The target is an ANTAR domain-containing protein from Rhodococcus sp. NBC_00297.

Target sequence: MSQHQPADSPDDTKQAARLRSALDHRRIEAMAVGIVMVIDDVGILEATARIAADAQRQGMDIHALAATICHTRIYP

Starting nanobody, numbered sequentially along the chain: QVQLVESGGGLVQAGGSLRLSCAASGFIFSRYAIHWYRQAPGKEREWVAAIIISIGETHYADSVKGRFTISRDNAKNTVYLQMNSLKPEDTAVYYCNVYVEEGRGRSENYWGQGTQVTVSS

A model of the two together, with the target as the first chain:
Amino acid sequence: MSQHQPADSPDDTKQAARLRSALDHRRIEAMAVGIVMVIDDVGILEATARIAADAQRQGMDIHALAATICHTRIYP
Amino acid sequence: QVQLVESGGGLVQAGGSLRLSCAASGFIFSRYAIHWYRQAPGKEREWVAAIIISIGETHYADSVKGRFTISRDNAKNTVYLQMNSLKPEDTAVYYCNVYVEEGRGRSENYWGQGTQVTVSS
């Protein structure tokens, strides 16, 4: 028997979309870390630090950098 | 050879709009992301927006979200930056930029000549 959900409202729908977006951002960021680990032959902590440092140096949103790395396989 | 050419800059009153173009050549357009940066006098260059060409995914700096829209025309190898609700603080030289892969994991950074945007109050 399926568990009954509360009645949907516009606010609940918006919160669900925000959660899905946050989870997708985490997935993309994790994939970018893995790509940098392979490209640079470094561990997870160093790869994470490199991405964060590069985003800060460029003034770029870290998710934008991660998405760029994931889809282009290019690490600036 | 990689080439980026910006155009569409000019003088506009606050609240106005401009559309910048970045014509790209010398690389496989669909494989890359194109970025817009801007640099105001006496300030460091600031990232503005990016588009991942293959999937059309866009990203924006917080200072321009809701006002600027980046888009692409793959047939023309061109990226656009539609700038609406312009403010005097948007005054800068705008540059497009691409990182082109020279080998696995290496990239080389290419910039256009820039186009001046001046927003008067």

All structures and changes in binding described here are computational predictions, and none is a measurement.

The first candidate carries I52N in the binder's CDR2, and its predicted affinity falls far below that of the starting design, which serves as the template. I52 lies against A67, T68 and H71 on a target helix, whereas the mutant has no reliable pose. Asparagine is similar in size but polar, so this patch probably needs a nonpolar partner.

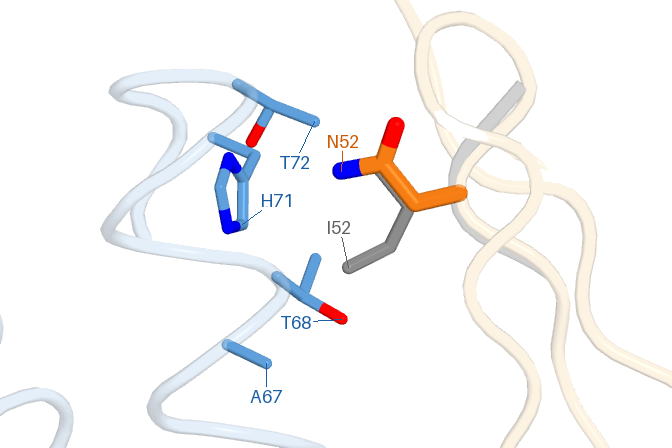
I52N laid onto the template's pose near target A67, T68, H71 and T72, with the old side chain gray, the new one orange and target residues blue. Here and below, any dashes link polar atoms that lie close in one sampled model; the discussion ignores those that don't recur across predictions.

When Y32W, in CDR1, is set against the template, its predicted binding is inferior. The tyrosine rests on target I74. The larger indole may not fit there, although the mutant cannot be placed with enough confidence to tell.

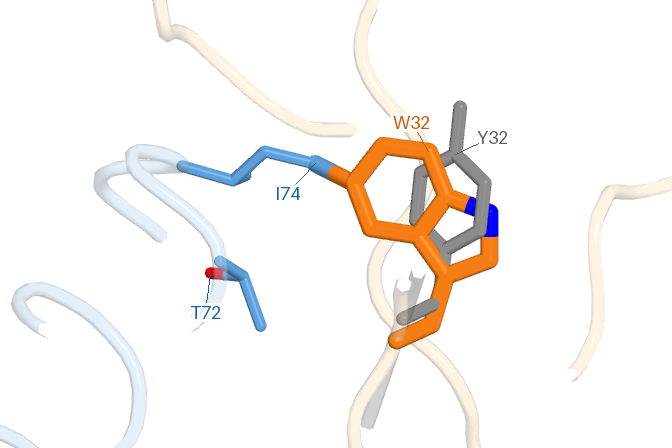
Y32W beside target T72 and I74.

The neighboring mutation R31I is expected to make the binder hold the target less tightly. R31 only grazes target T72 and the mutant's pose is uncertain, so the contacts do not explain the loss.

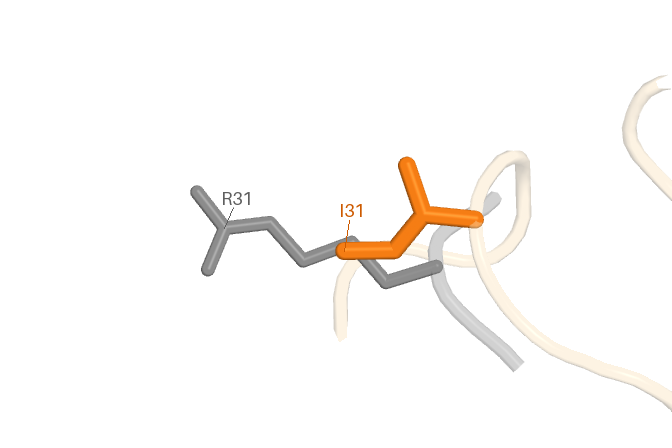
R31I, with no target residue close enough to be drawn.

Relative to the template, Y32F is predicted to leave complex formation essentially unaffected. Phenylalanine keeps the contact with target I74, suggesting that the hydroxyl is dispensable. Binder G105 and R106 gain hydrogen bonds to target Y75 without net benefit, and the template retains tyrosine.

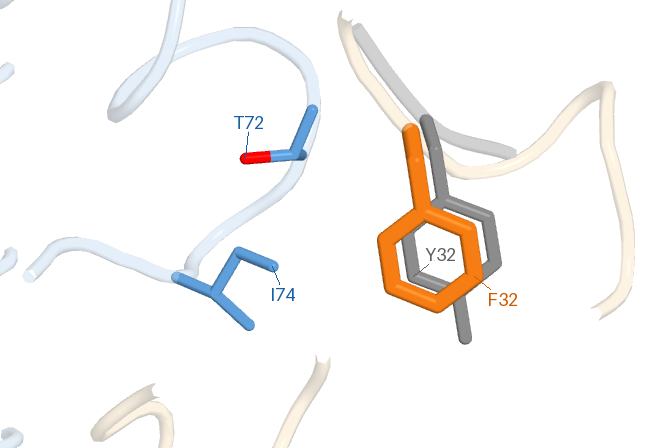
Y32F beside target T72 and I74.

With Y32E at the same position, computed affinity drops sharply. No dependable pose emerges, but a carboxylate is a poor partner for target I74. The substitutions together suggest a preference for an aromatic ring of moderate size.

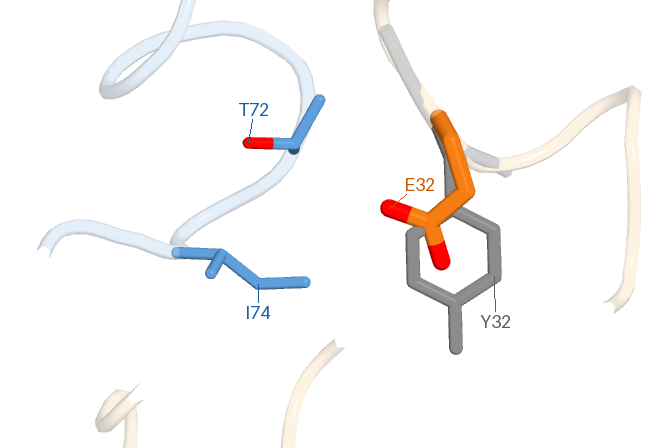
Y32E beside target T72 and I74.

Y99I, in CDR3, is compared with the template, and its modelled binding is superior. The tyrosine hydrogen-bonds to target Q58 and touches P76. Isoleucine gives up that bond but contacts both I74 and P76, and this nonpolar packing appears to be worth more. The candidate becomes the template.

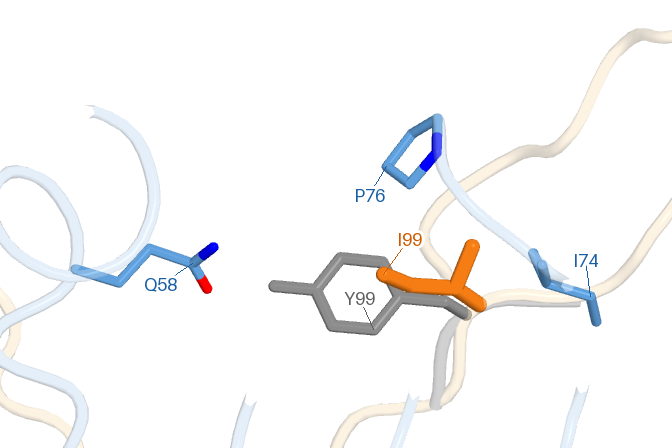
Y99I among target Q58, I74 and P76.

Further along CDR3, R104D is predicted to loosen the binder's hold. Neither residue has a persistent target contact, and binder H59 even gains one with target A67. The contacts offer no explanation, though an unfavorable change in charge is possible.

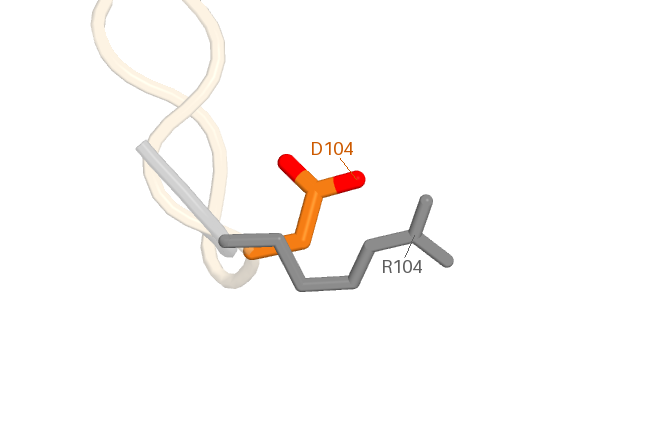
R104D, with the old binder laid onto the new pose and no target residue close enough to be drawn.

In CDR2, I55N strongly disfavors complex formation in the model. I55 leans on the ring of target H71, and the mutant cannot be positioned reliably. As at binder position 52, the likely cause is the loss of a hydrophobic surface against the helix.

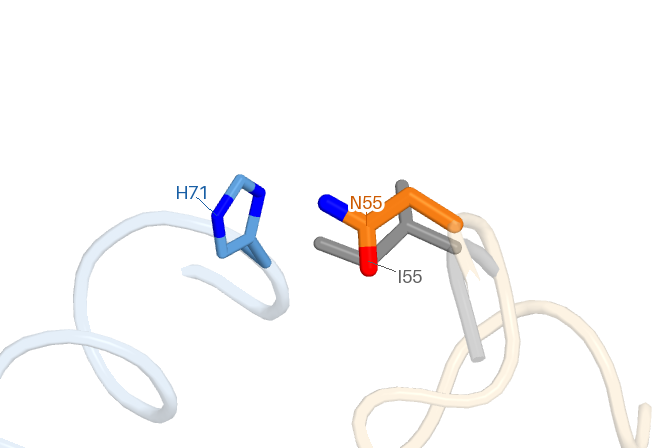
I55N beside target H71.

The next candidate carries S107D in CDR3, and its predicted affinity is below the template's. Serine and aspartate both merely brush target I74, Y75 and P76. The contacts show no cause, but a charge may be costly beside this largely nonpolar stretch.

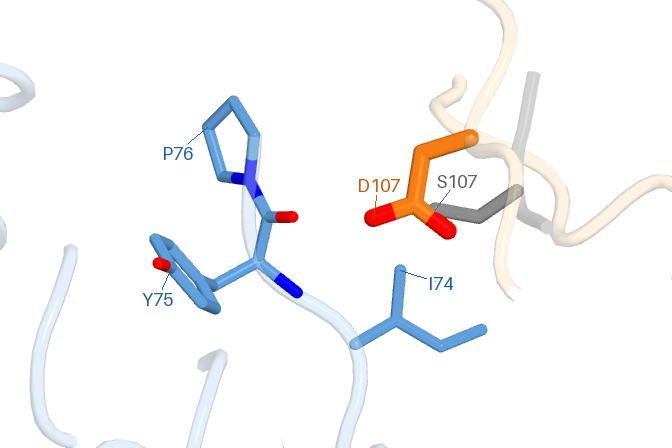
S107D near target I74, Y75 and P76.

S107L is set against the same template, and its computed binding is weaker. Leucine makes firmer contact with target I74 than serine does, but binder E101 loses its own contact with that residue. Added bulk may simply displace existing packing.

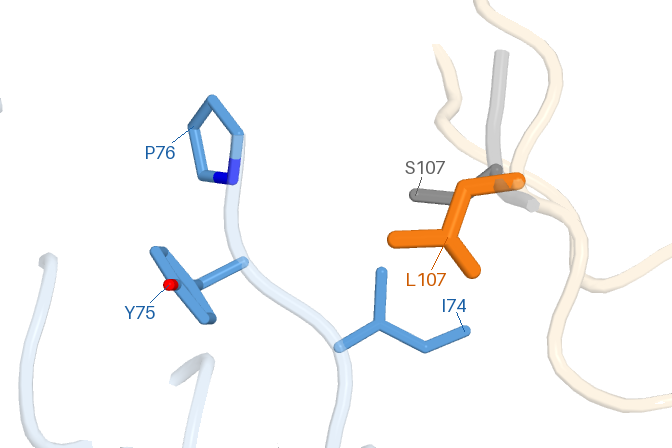
S107L near target I74, Y75 and P76.

S107G is expected to make the binder grip the target more tightly. The backbones of G107 and binder G105 now hydrogen-bond to the backbone of target Y75, although framework W47 loses contact with target D61. Removing the side chain plausibly lets the main chains approach, which also fits the results for aspartate and leucine. The mutation joins Y99I in the template.

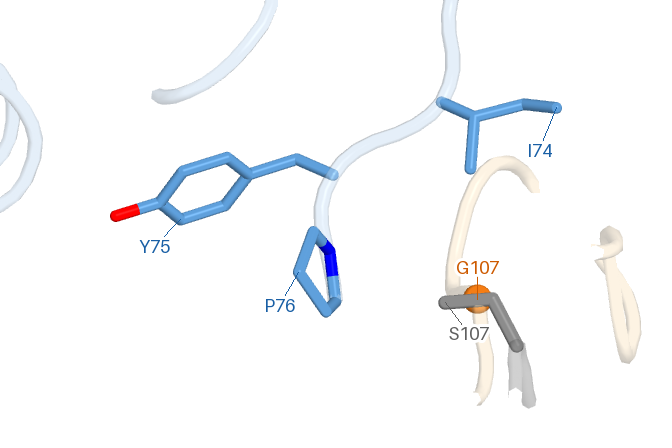
S107G near target I74, Y75 and P76.

Relative to this template, G105F is predicted to disfavor the complex heavily. Phenylalanine keeps the backbone bond to target Y75 and reaches I39. Elsewhere, binder W47 regains target D61 but loses a backbone bond to Q58, and binder I52 parts from target T68. The ring may shift the whole binder at the expense of distant contacts.

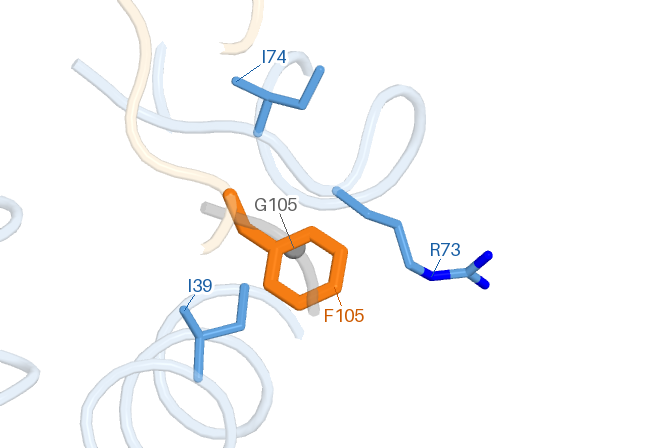
G105F among target I39, R73 and I74.

With R104W on the binder, modelled affinity decreases. Tryptophan, like arginine, only skims target I39, and binder W47 recovers its contact with target D61. The large ring finds no real packing, but the loss itself is not evident from the contacts.

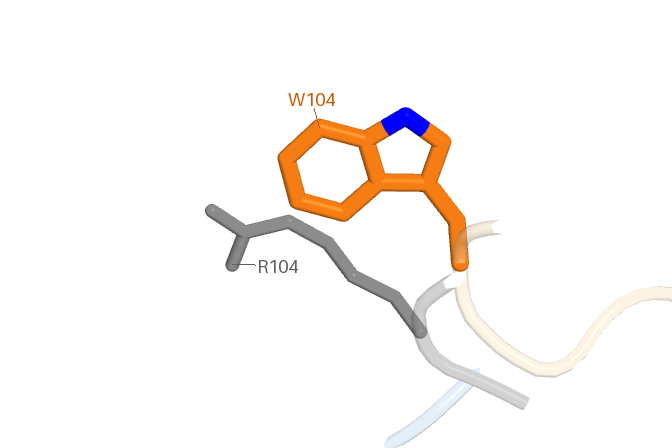
R104W, with no target residue close enough to be drawn.

E101A, also in CDR3, is weighed against the template, and its predicted binding is stronger. Alanine still touches target I74, so the gain may come from removing a carboxylate beside a hydrophobic residue. Binder R104 settles onto target I39, and binder W47 regains target D61 while losing its backbone bond to Q58. Framework Y37 moves its hydrogen bond to the backbone of target Q58. The template now carries Y99I, S107G and E101A.

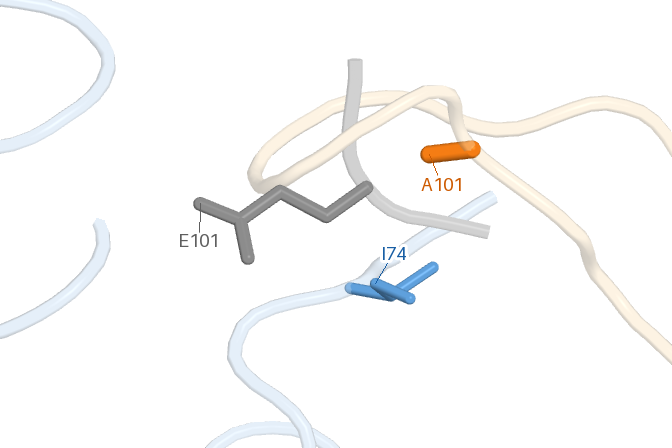
E101A beside target I74.

On this background, Y32W is expected to weaken the binder's hold greatly. Tryptophan contacts target I74 as tyrosine does, but binder I52 loses target T68. This supports the inference that an oversized ring disturbs packing on the nearby helix.

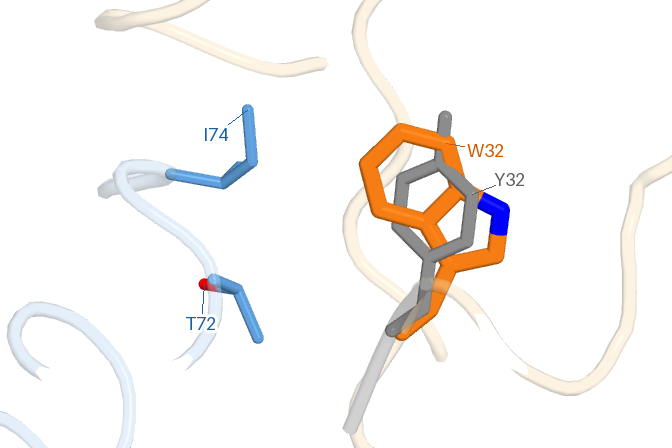
Y32W beside target T72 and I74.

Introduced into the current template, G105F disfavors the predicted complex. The glycine backbone bonds to target R73 and Y75. Phenylalanine lies against I39 and R73 but keeps only the bond to Y75, and binder R104 loses its packing on both I39 and R73. An unfavorable approach of binder R106 to target R57 also disappears, apparently without offsetting these losses.

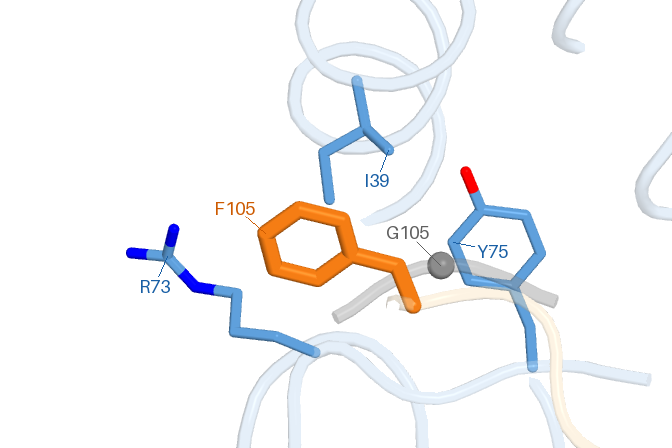
G105F among target I39, R73 and Y75.

The candidate bearing R104L roughly matches the template in computed affinity. Leucine preserves arginine's contact with target R73 but not with I39, and binder Y37 gains a hydrogen bond to target Q58. Positive charge thus seems unnecessary here, and an aliphatic chain may suffice, in contrast to aspartate or tryptophan on earlier templates. R104 is retained.

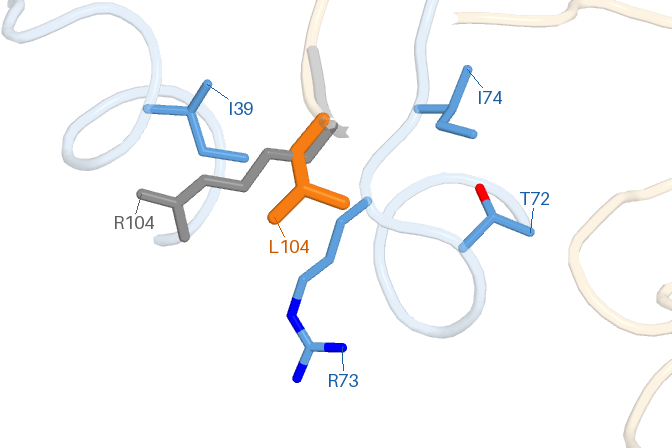
R104L among target I39, T72, R73 and I74.

When R106D, in CDR3, is set against the template, its predicted binding is far inferior. Although close to target R50 and R57, the arginine forms salt bridges with D40 and D54, rests on Y75 and hydrogen-bonds to the backbone of P76. Aspartate loses all of these and sits near D40, which probably repels it. Binder N109 also loses its hydrogen bond to target Q58.

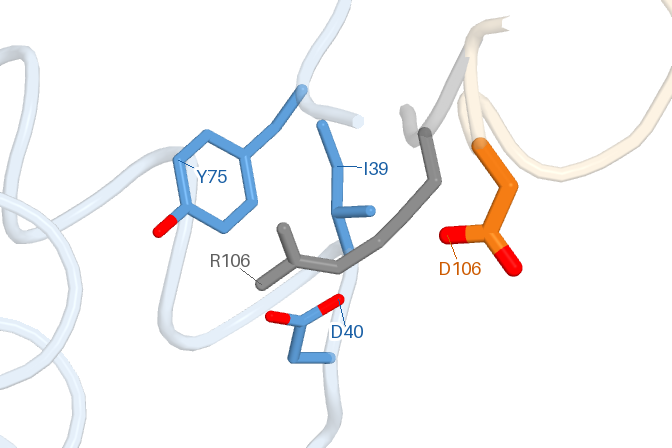
R106D near target I39, D40 and Y75, with the old binder laid onto the new pose.

R106H is expected to leave the binder holding about as tightly as before. Histidine hydrogen-bonds to target D40 and the backbone of P76, and lies against D40, Y75 and P76. It forgoes the salt bridges but avoids the like charges of target R50 and R57, and these effects may cancel. The template keeps arginine.

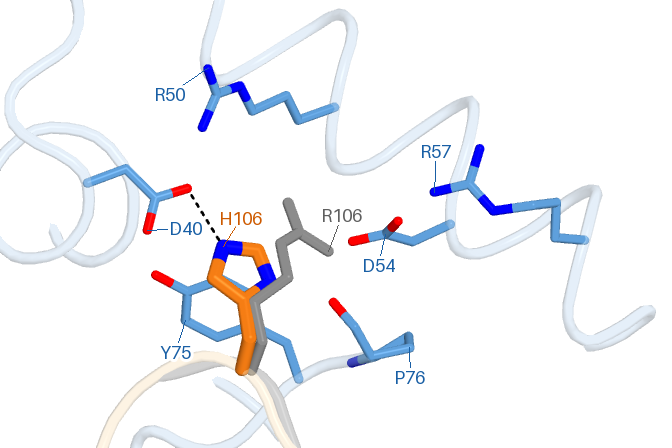
R106H among target D40, R50, D54, R57, Y75 and P76.

The best design combines Y99I, S107G and E101A. It is predicted to bind far better than the starting nanobody, with a confidently modelled interface.

Final sequence: QVQLVESGGGLVQAGGSLRLSCAASGFIFSRYAIHWYRQAPGKEREWVAAIIISIGETHYADSVKGRFTISRDNAKNTVYLQMNSLKPEDTAVYYCNVIVAEGRGRGENYWGQGTQVTVSS

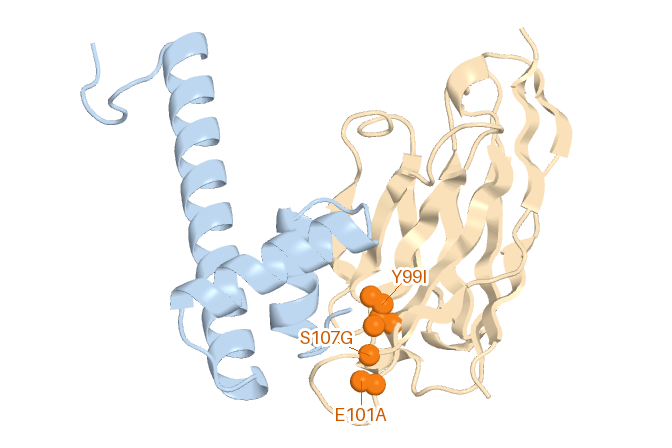
The final complex, with the target pale blue, the binder pale orange and side chains that differ from the start as orange spheres.

Against the target helix bearing A67, T68 and H71, the predictions favor hydrophobic side chains at binder positions 52 and 55, where asparagine is very costly. Around target I74 and P76, they favor tyrosine or phenylalanine at binder position 32, isoleucine at 99 and alanine at 101. Glycines at binder positions 105 and 107 suit backbone pairing with target R73 and Y75. Position 106 is best served by a hydrogen-bond donor that reaches target D40 and packs against Y75, such as arginine or histidine, while 104 accepts arginine or leucine. Binder H35, Y37, W47 and H59 contact the target between Q58 and A67, but their preferences remain untested.

The predictions argue against acidic residues at binder positions 32, 101, 104, 106 and 107, and against isoleucine in place of R31. They also disfavor tryptophan at 32 or 104 and bulk at 105 or 107, where a new local contact tends to cost existing ones elsewhere.